The nanobody covered a face of beta strands and their adjoining loops, rich in aromatic side chains and edged with charged ones. This surface belonged to immunity protein 10 of a polymorphic toxin system from Pseudomonadota.

Target sequence: MMTYDLYGVECLNLVSAKAQIEALAGILFEERDSTYHGGVYYLYGDNSSEHFVLKNNIDPYDGEPVEQEFSDYPVLLYVNATGRSLELMEILKRKAGFSLLRHEVF

Starting nanobody: QVQLVESGGGLVQAGGSLRLSCAASGFNLKYAIRYWYRQAPGKEREWVAAIRMGDGKTEYADSVKGRFTISRDNAKNTVYLQMNSLKPEDTAVYYCYVNYSTEYWGQGTQVTVSA

Folding the sequences together gives this model.
Amino acid sequence: MMTYDLYGVECLNLVSAKAQIEALAGILFEERDSTYHGGVYYLYGDNSSEHFVLKNNIDPYDGEPVEQEFSDYPVLLYVNATGRSLELMEILKRKAGFSLLRHEVF
Amino acid sequence: QVQLVESGGGLVQAGGSLRLSCAASGFNLKYAIRYWYRQAPGKEREWVAAIRMGDGKTEYADSVKGRFTISRDNAKNTVYLQMNSLKPEDTAVYYCYVNYSTEYWGQGTQVTVSA
Repeated sequence: MMTYDLYGVECLNLVSAKAQIEALAGILFEERDSTYHGGVYYLYGDNSSEHFVLKNNIDPYDGEPVEQEFSDYPVLLYVNATGRSLELMEILKRKAGFSLLRHEVF
Repeated sequence: QVQLVESGGGLVQAGGSLRLSCAASGFNLKYAIRYWYRQAPGKEREWVAAIRMGDGKTEYADSVKGRFTISRDNAKNTVYLQMNSLKPEDTAVYYCYVNYSTEYWGQGTQVTVSA
């Protein structure tokens, strides 16, 4: 059973959020710059396993929020296909002050 | 994992129509911007159409405006491309592309338009 969680980050810019998540979750992000509509984002992992994506809540194509319901959050963290959702919620909500915006189980 | 599977391609005479489908699993497409791209032999992959999450705003490349329509069925977790008034220059492999957090691509479906 794999979980897809979305967190909003209000008080940190993208680079600061990257550093904090790397320290707290023990991961290392790699920067991606898409030649298509993906834009620039930080990625840990790949589509076959747990993968984290950290990005600005701005669609580079039209300047609108990527997550329009959550326009108040300038930075978004996606925690995809994770088996450790509860552990990460504890770390991210309590220690980093991130807001859980969406939680889906597949 | 997210999987995207295109279907509906084939051989059609110029002036004809085809409807492409892209079915997703492992993710709700309603949270994503959904795109169709195409790649003709010897050319770079090019954008064709997009449909946004939420309000379903659509956009099209100039070369297909008025002929192609992108649409969605969130209950079936599927995005469609209705292609009308097809021309030989529309011949290409058509790809489903989904932007949610990161980028996901389908395997492609071949469309061949004969004169």

Residues are numbered sequentially along each chain, not by an antibody scheme, and every substitution is in the binder. At the start, CDR3 lay across target Y41, V53, Y78 and N80, while CDR1 reached target R102 and E104. Framework residues met the target's Y36 and H37, and CDR2 approached its acidic D59 and D62.

All structures and binding effects here were computed, and however reasonable they look, none was measured. Each variant was built on and compared with the baseline, the best design up to that point.

## Variant 1: S101K

Binder S101, in CDR3, rested against target V53 and Y78, hydrogen-bonded to N80 and made a backbone hydrogen bond to K55. Lysine in its place was predicted to impair binding. No reliable pose emerged, but a long, positive side chain may have been hard to fit so close to target K55.

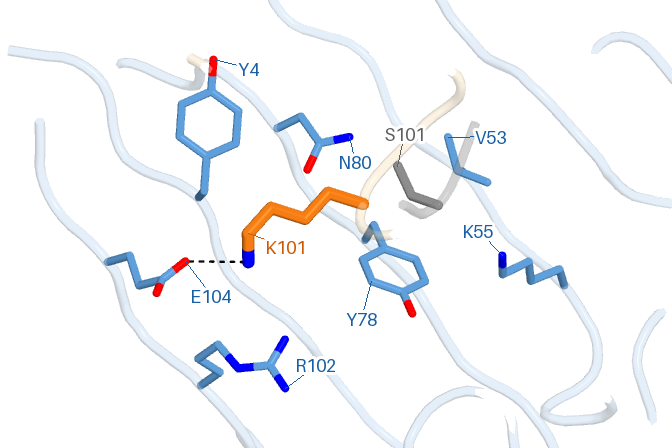
S101K is shown by target V53, K55, Y78 and N80, with the old side chain gray, the new one orange and target residues blue. The close-ups each come from a single predicted structure, whose polar contacts are dashed; only those that persist from model to model count as bonds in the text.

## Variant 2: S101G

S101G removed the same serine's side chain, which touched target V53, Y78 and N80. The substitution was predicted to improve binding and entered the baseline. Glycine kept the backbone bond to target K55. Binder F27 and Y100 now reached target Y4, and the Y100 backbone bonded to N80, although binder N99 lost its bond to H37. Glycine's small size or flexibility probably let the loop settle more favorably.

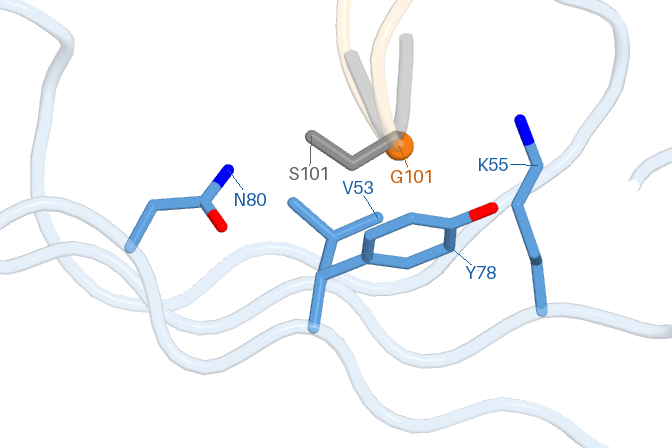
S101G is shown with target V53, K55, Y78 and N80.

## Variant 3: F27L

Binder F27, in CDR1, lay against target Y4. Changing it to leucine was predicted to impair binding severely, and the complex could not be modelled with confidence. In this setting, the phenyl ring may have supported CDR1 or covered the tyrosine in a way leucine could not.

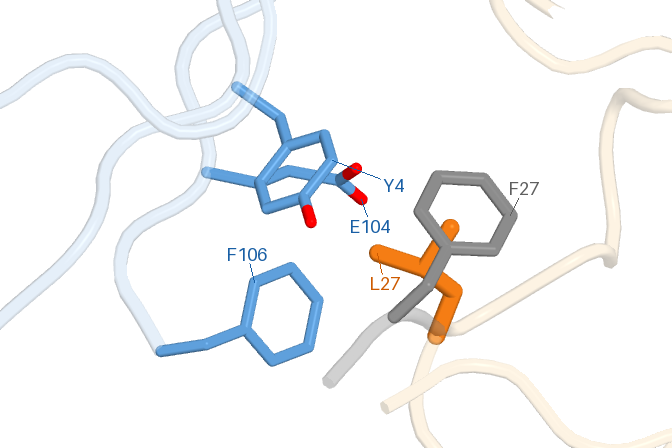
F27L is shown with target Y4, E104 and F106.

## Variant 4: F27L, I33D, N99L

Binder F27 touched target Y4, I33 in CDR1 had no lasting target contact, and N99 in CDR3 only grazed H37, G38 and K55. Together, the three substitutions were predicted to improve binding, and all were carried forward.

L27 kept the contact with target Y4, L99 settled against H37, and D33 made no stable contact. Binder N28 gained a hydrogen bond to target E104, while Y100 lost its backbone bond to N80. Since F27L alone had fared badly, its effect apparently depended on its companions. A nonpolar L99 against the histidine ring was a plausible contributor, but it was not tested alone.

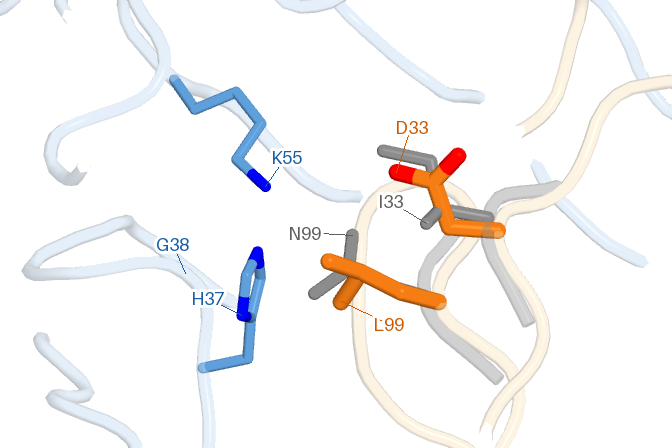
N99L and I33D are shown with target H37, G38 and K55.

## Variant 5: L27A, L99S, Y100F

Binder L27 contacted target Y4, and L99 contacted H37. Binder Y100 nestled among target Y4, Y78 and N80 and hydrogen-bonded to R102. A large impairment of binding was predicted for the combination, which gave no dependable pose. Shortening both leucines and removing the tyrosine hydroxyl could each have cost something, but their shares could not be separated.

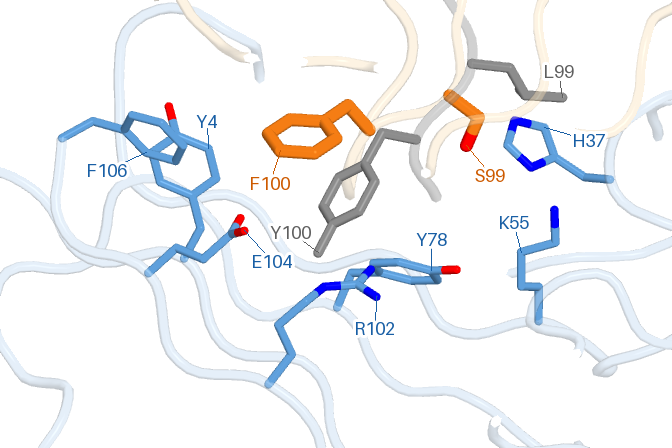
Y100F and L99S are shown with target Y4, H37, K55, Y78 and R102.

## Variant 6: Y31D

Binder Y31, in CDR1, lay against target R102 and E104 and hydrogen-bonded to the latter. Aspartate here was predicted to impair binding greatly. The pose was uncertain, but the likely cost was losing a broad ring over these side chains, perhaps compounded by negative charge near target E104.

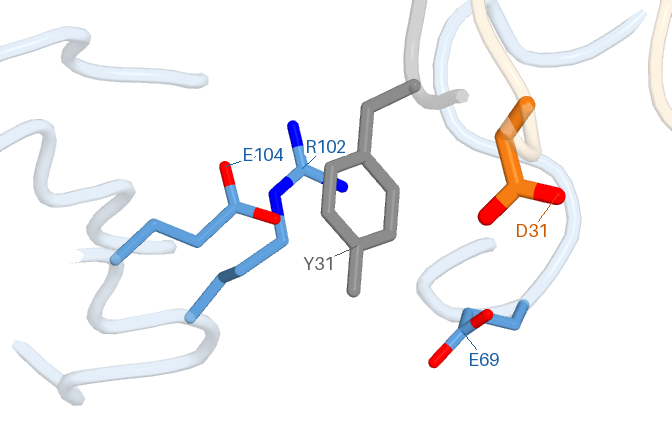
Y31D is shown with target E69, R102 and E104.

## Variant 7: L27R, Y31K, Y100F

This variant altered binder L27, next to target Y4, along with Y31, over R102 and E104, and Y100, whose hydrogen-bond partner was R102. It was predicted to impair binding sharply and yielded no trustworthy pose. Trading a leucine and an aromatic ring for flexible cations may have loosened the fit, though Y100F could also have contributed.

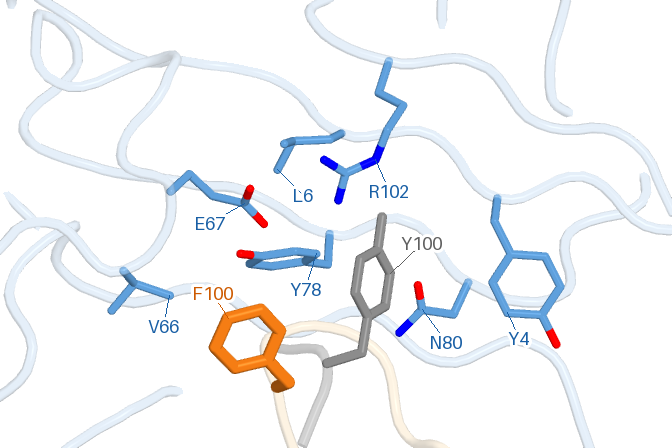
Y100F is shown with target Y4, Y78, N80 and R102.

## Variant 8: Y35F, Y97W, E103D

Binder Y35, in CDR1, touched target H37. In CDR3, Y97 touched Y36 and H37, while E103 hydrogen-bonded to S34 and, through its backbone, to N47. These conservative-looking substitutions were predicted to impair binding heavily.

The pose shifted, and none of the new residues held a stable contact. Binder T102 also left target Y41, and binder W105 left Y36. The region seemed sensitive to exact side-chain size and reach, though no single substitution could be blamed.

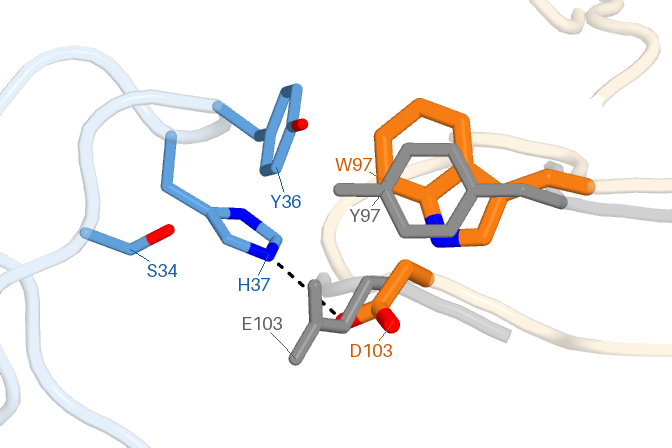
E103D and Y97W are shown with target S34, Y36 and H37.

## Variant 9: T102M

Binder T102, in CDR3, touched target Y41 and V53 and hydrogen-bonded to Y41. Methionine was predicted to improve binding and joined the baseline. It gave up the hydrogen bond but kept both neighbors and extended to target H51. Binder Q1 and V2 gained contact with target N47, while E103 lost its backbone bond there. A longer, flexible nonpolar chain probably filled this patch better.

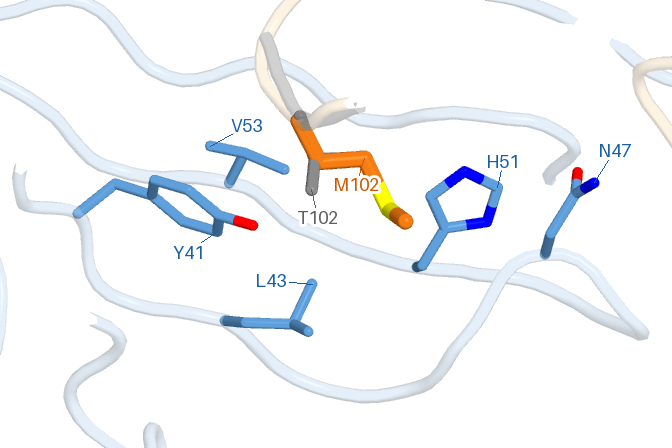
T102M is shown with target Y41, L43, N47, H51 and V53.

## Variant 10: E103N

Binder E103 hydrogen-bonded to target S34. Replacing it with asparagine was predicted to impair binding markedly, leaving no reliable pose. Like the aspartate tried earlier, asparagine is shorter than glutamate, so reach may have mattered, although the lost charge could have as well.

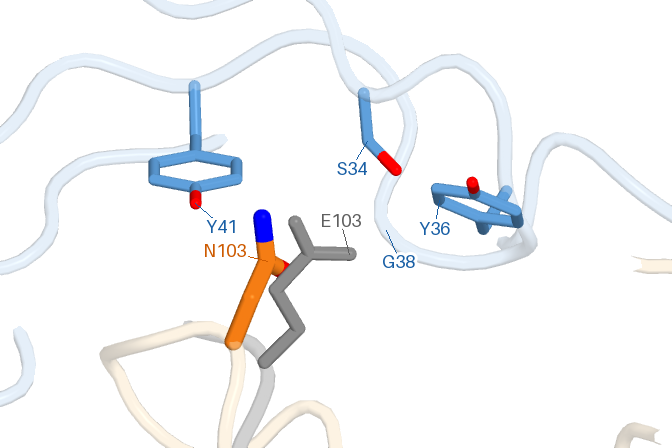
E103N is laid onto the baseline pose beside target S34, Y36, G38 and Y41.

## Variant 11: Y100R

Binder Y100 sat among target Y4, Y78 and N80, with a hydrogen bond to R102. For arginine, the prediction was a large impairment of binding. R100 still touched target Y4 and Y78 and formed a salt bridge with E104, but it brought positive charge close to R102. Binder V2, Y37 and M53 also lost contacts. The salt bridge apparently could not offset the repulsion and the missing ring.

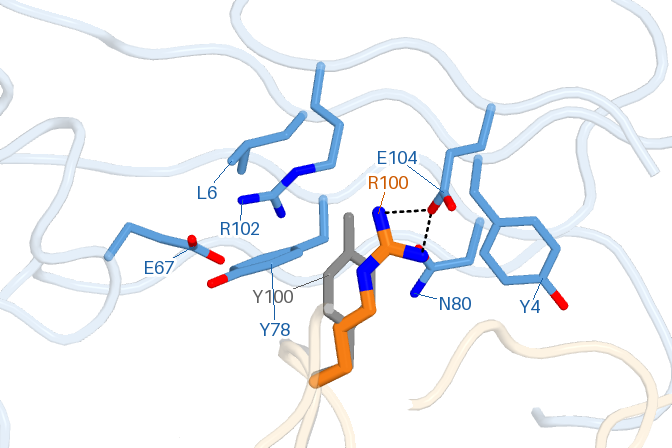
Y100R is shown with target Y4, Y78, N80, R102 and E104.

## Variant 12: M102V

Binder M102 spanned target Y41, H51 and V53. Shortening it to valine was predicted to impair binding substantially. V102 retained target Y41 and V53 but fell short of H51, and the binder's N terminus lost contacts with N47 and Y4. Valine resembles the original threonine in shape, which suggested that methionine's advantage lay in its length and not just its nonpolar character.

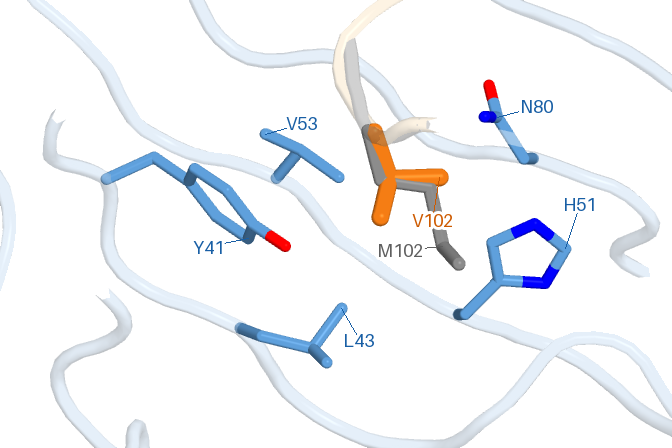
M102V is shown with target Y41, L43, H51, V53 and N80.

## Variant 13: L27F, Y100R, G101S

Binder L27 touched target Y4, Y100 contacted Y4, Y78, N80 and R102, and the G101 backbone bonded to K55. Restoring the original residues at 27 and 101 alongside Y100R was predicted to impair binding strongly.

F27 lay against target F106 instead of Y4, and S101 recovered the original serine contacts. R100 again paired with target E104 near the like-charged R102, but no longer touched Y4 or Y78. Y100R had been costly alone, and the reversions did not rescue it.

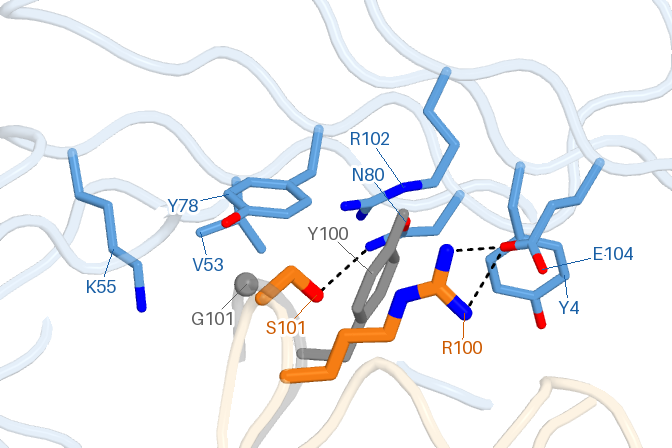
Y100R and G101S are shown with target Y4, V53, K55, Y78, N80, R102 and E104.

## Variant 14: G101P

Binder G101 met the target only through its backbone bond to K55. Proline was predicted to impair binding considerably. It kept that bond and added contact with target V53 and Y78, but binder Y100 gained contact with E67, V2 and L27 lost Y4, and Y35 lost H37. The rigid ring probably reshaped CDR3 at the expense of the wider interface.

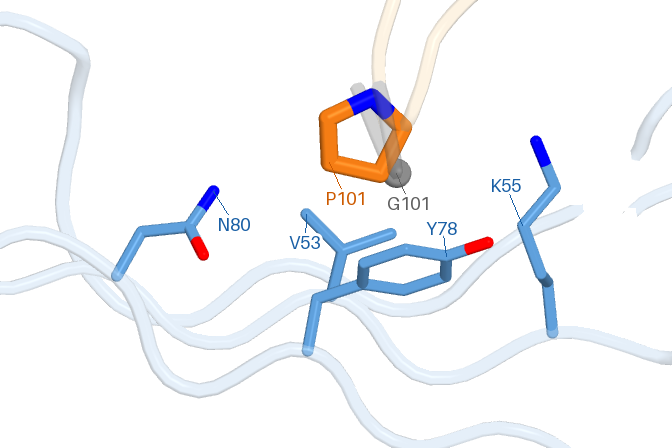
G101P is shown with target V53, K55, Y78 and N80.

## Variant 15: G101S

Here serine alone replaced binder G101, whose backbone bonded to target K55. Binding was predicted to be greatly impaired, and no pose could be assigned confidently. Together with the lysine and proline results, this suggested that the loop needed glycine's compactness or backbone freedom.

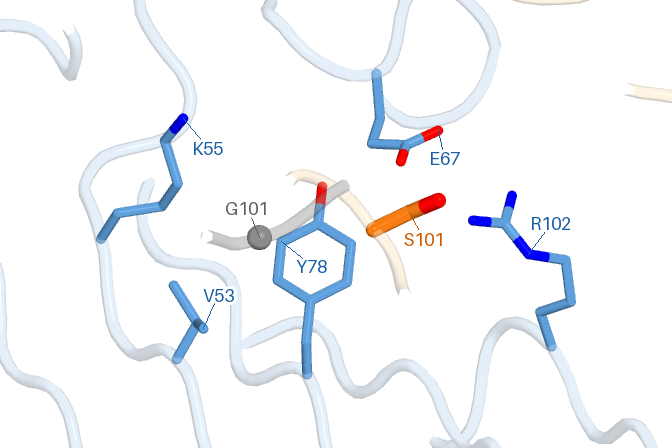
G101S is shown with target V53, K55, E67, Y78 and R102.

## Variant 16: Y31K

Binder Y31 covered target R102 and E104. Lysine on its own was predicted to impair binding severely. K31 touched only target E104, without a salt bridge, while binder M102 lost Y41 and V53 and gained N47. Because both charges had now fared poorly at position 31, the aromatic ring seemed more useful than a charge matched to either neighbor.

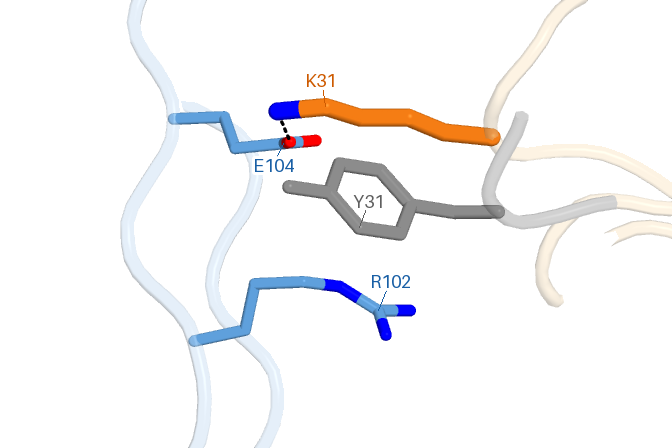
Y31K is shown with target R102 and E104.

## Variant 17: Y31W, M53F, Y97K

Binder Y31 lay over target R102 and E104, and M53, in CDR2, touched E67. Binder Y97 contacted target Y36 and H37 and hydrogen-bonded to the backbone of H37 and G38. The combination was predicted to impair binding.

W31 preserved the tyrosine's contacts and hydrogen-bonded to target E104, and F53 stayed against E67. K97, however, only brushed target Y36, and binder Y37 lost its hydrogen bonds to H37. This pointed to Y97K as the likeliest cause without isolating it.

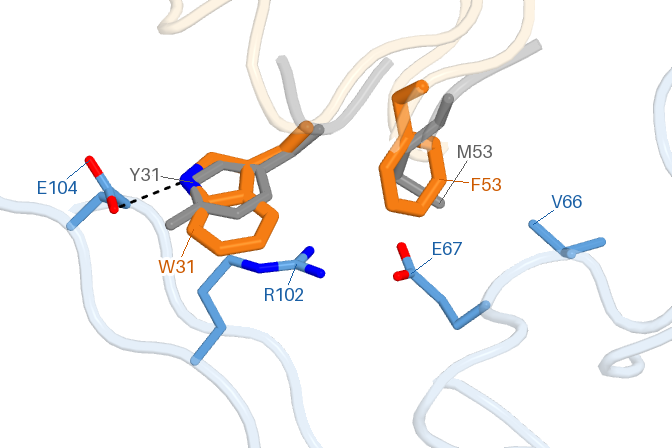
Y31W and M53F are shown with target V66, E67, R102 and E104.

## Variant 18: M53H, Y97G, Y100V

Binder M53 touched target E67, Y97 held the Y36–G38 loop, and Y100 contacted Y4, Y78, N80 and R102. Changing all three was predicted to impair binding by a wide margin.

H53 hydrogen-bonded to target E67, and binder D55 to Q68, but G97 had no lasting contact. V100 retained only target Y78 and a backbone bond to N80. The new polar contacts probably could not compensate for removing both tyrosines.

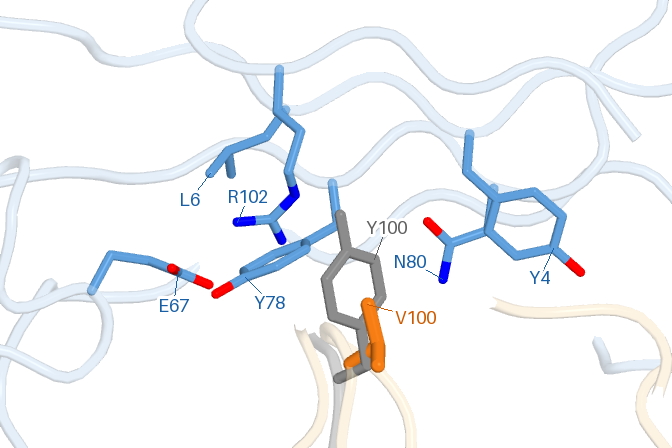
Y100V is shown with target Y4, E67, Y78, N80 and R102.

## The resulting design

The best design was variant 9, carrying F27L, I33D, N99L, S101G and T102M. Its interface was modelled confidently, and it was predicted to improve binding greatly over the start.

Final nanobody: QVQLVESGGGLVQAGGSLRLSCAASGLNLKYADRYWYRQAPGKEREWVAAIRMGDGKTEYADSVKGRFTISRDNAKNTVYLQMNSLKPEDTAVYYCYVLYGMEYWGQGTQVTVSA

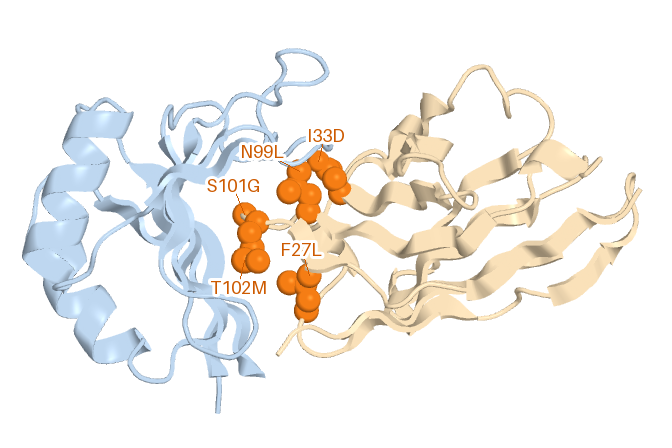
The whole final complex is shown with the target pale blue, the binder pale orange and side chains that differ from the start as orange spheres.

## What the predictions favored

The predictions favored a closely fitted CDR3: tyrosine at binder 100 against target Y4, Y78, N80 and R102, glycine at 101 beside K55, methionine at 102 across Y41, H51 and V53, and glutamate at 103 reaching S34. In CDR1, they favored tyrosine at 31 over target R102 and E104, with tryptophan unresolved.

Binder Y35, Y37, R45, W47, Y97 and W105 surrounded target Y36 and H37, while binder R52 formed salt bridges with target D59 and D62. None of these was varied alone, so the case for keeping them rested mainly on modelled contacts. Binder L27, D33 and L99 were favored only as a set, and D33 ended up near the like-charged target D59, leaving its own value uncertain.

The changes to avoid, on these predictions, were either charge at binder 31, arginine at 100, lysine, serine or proline at 101, short branched residues at 102, and asparagine at 103. An added salt bridge or hydrogen bond did not make up for disturbing the aromatic contacts and the fit of CDR3.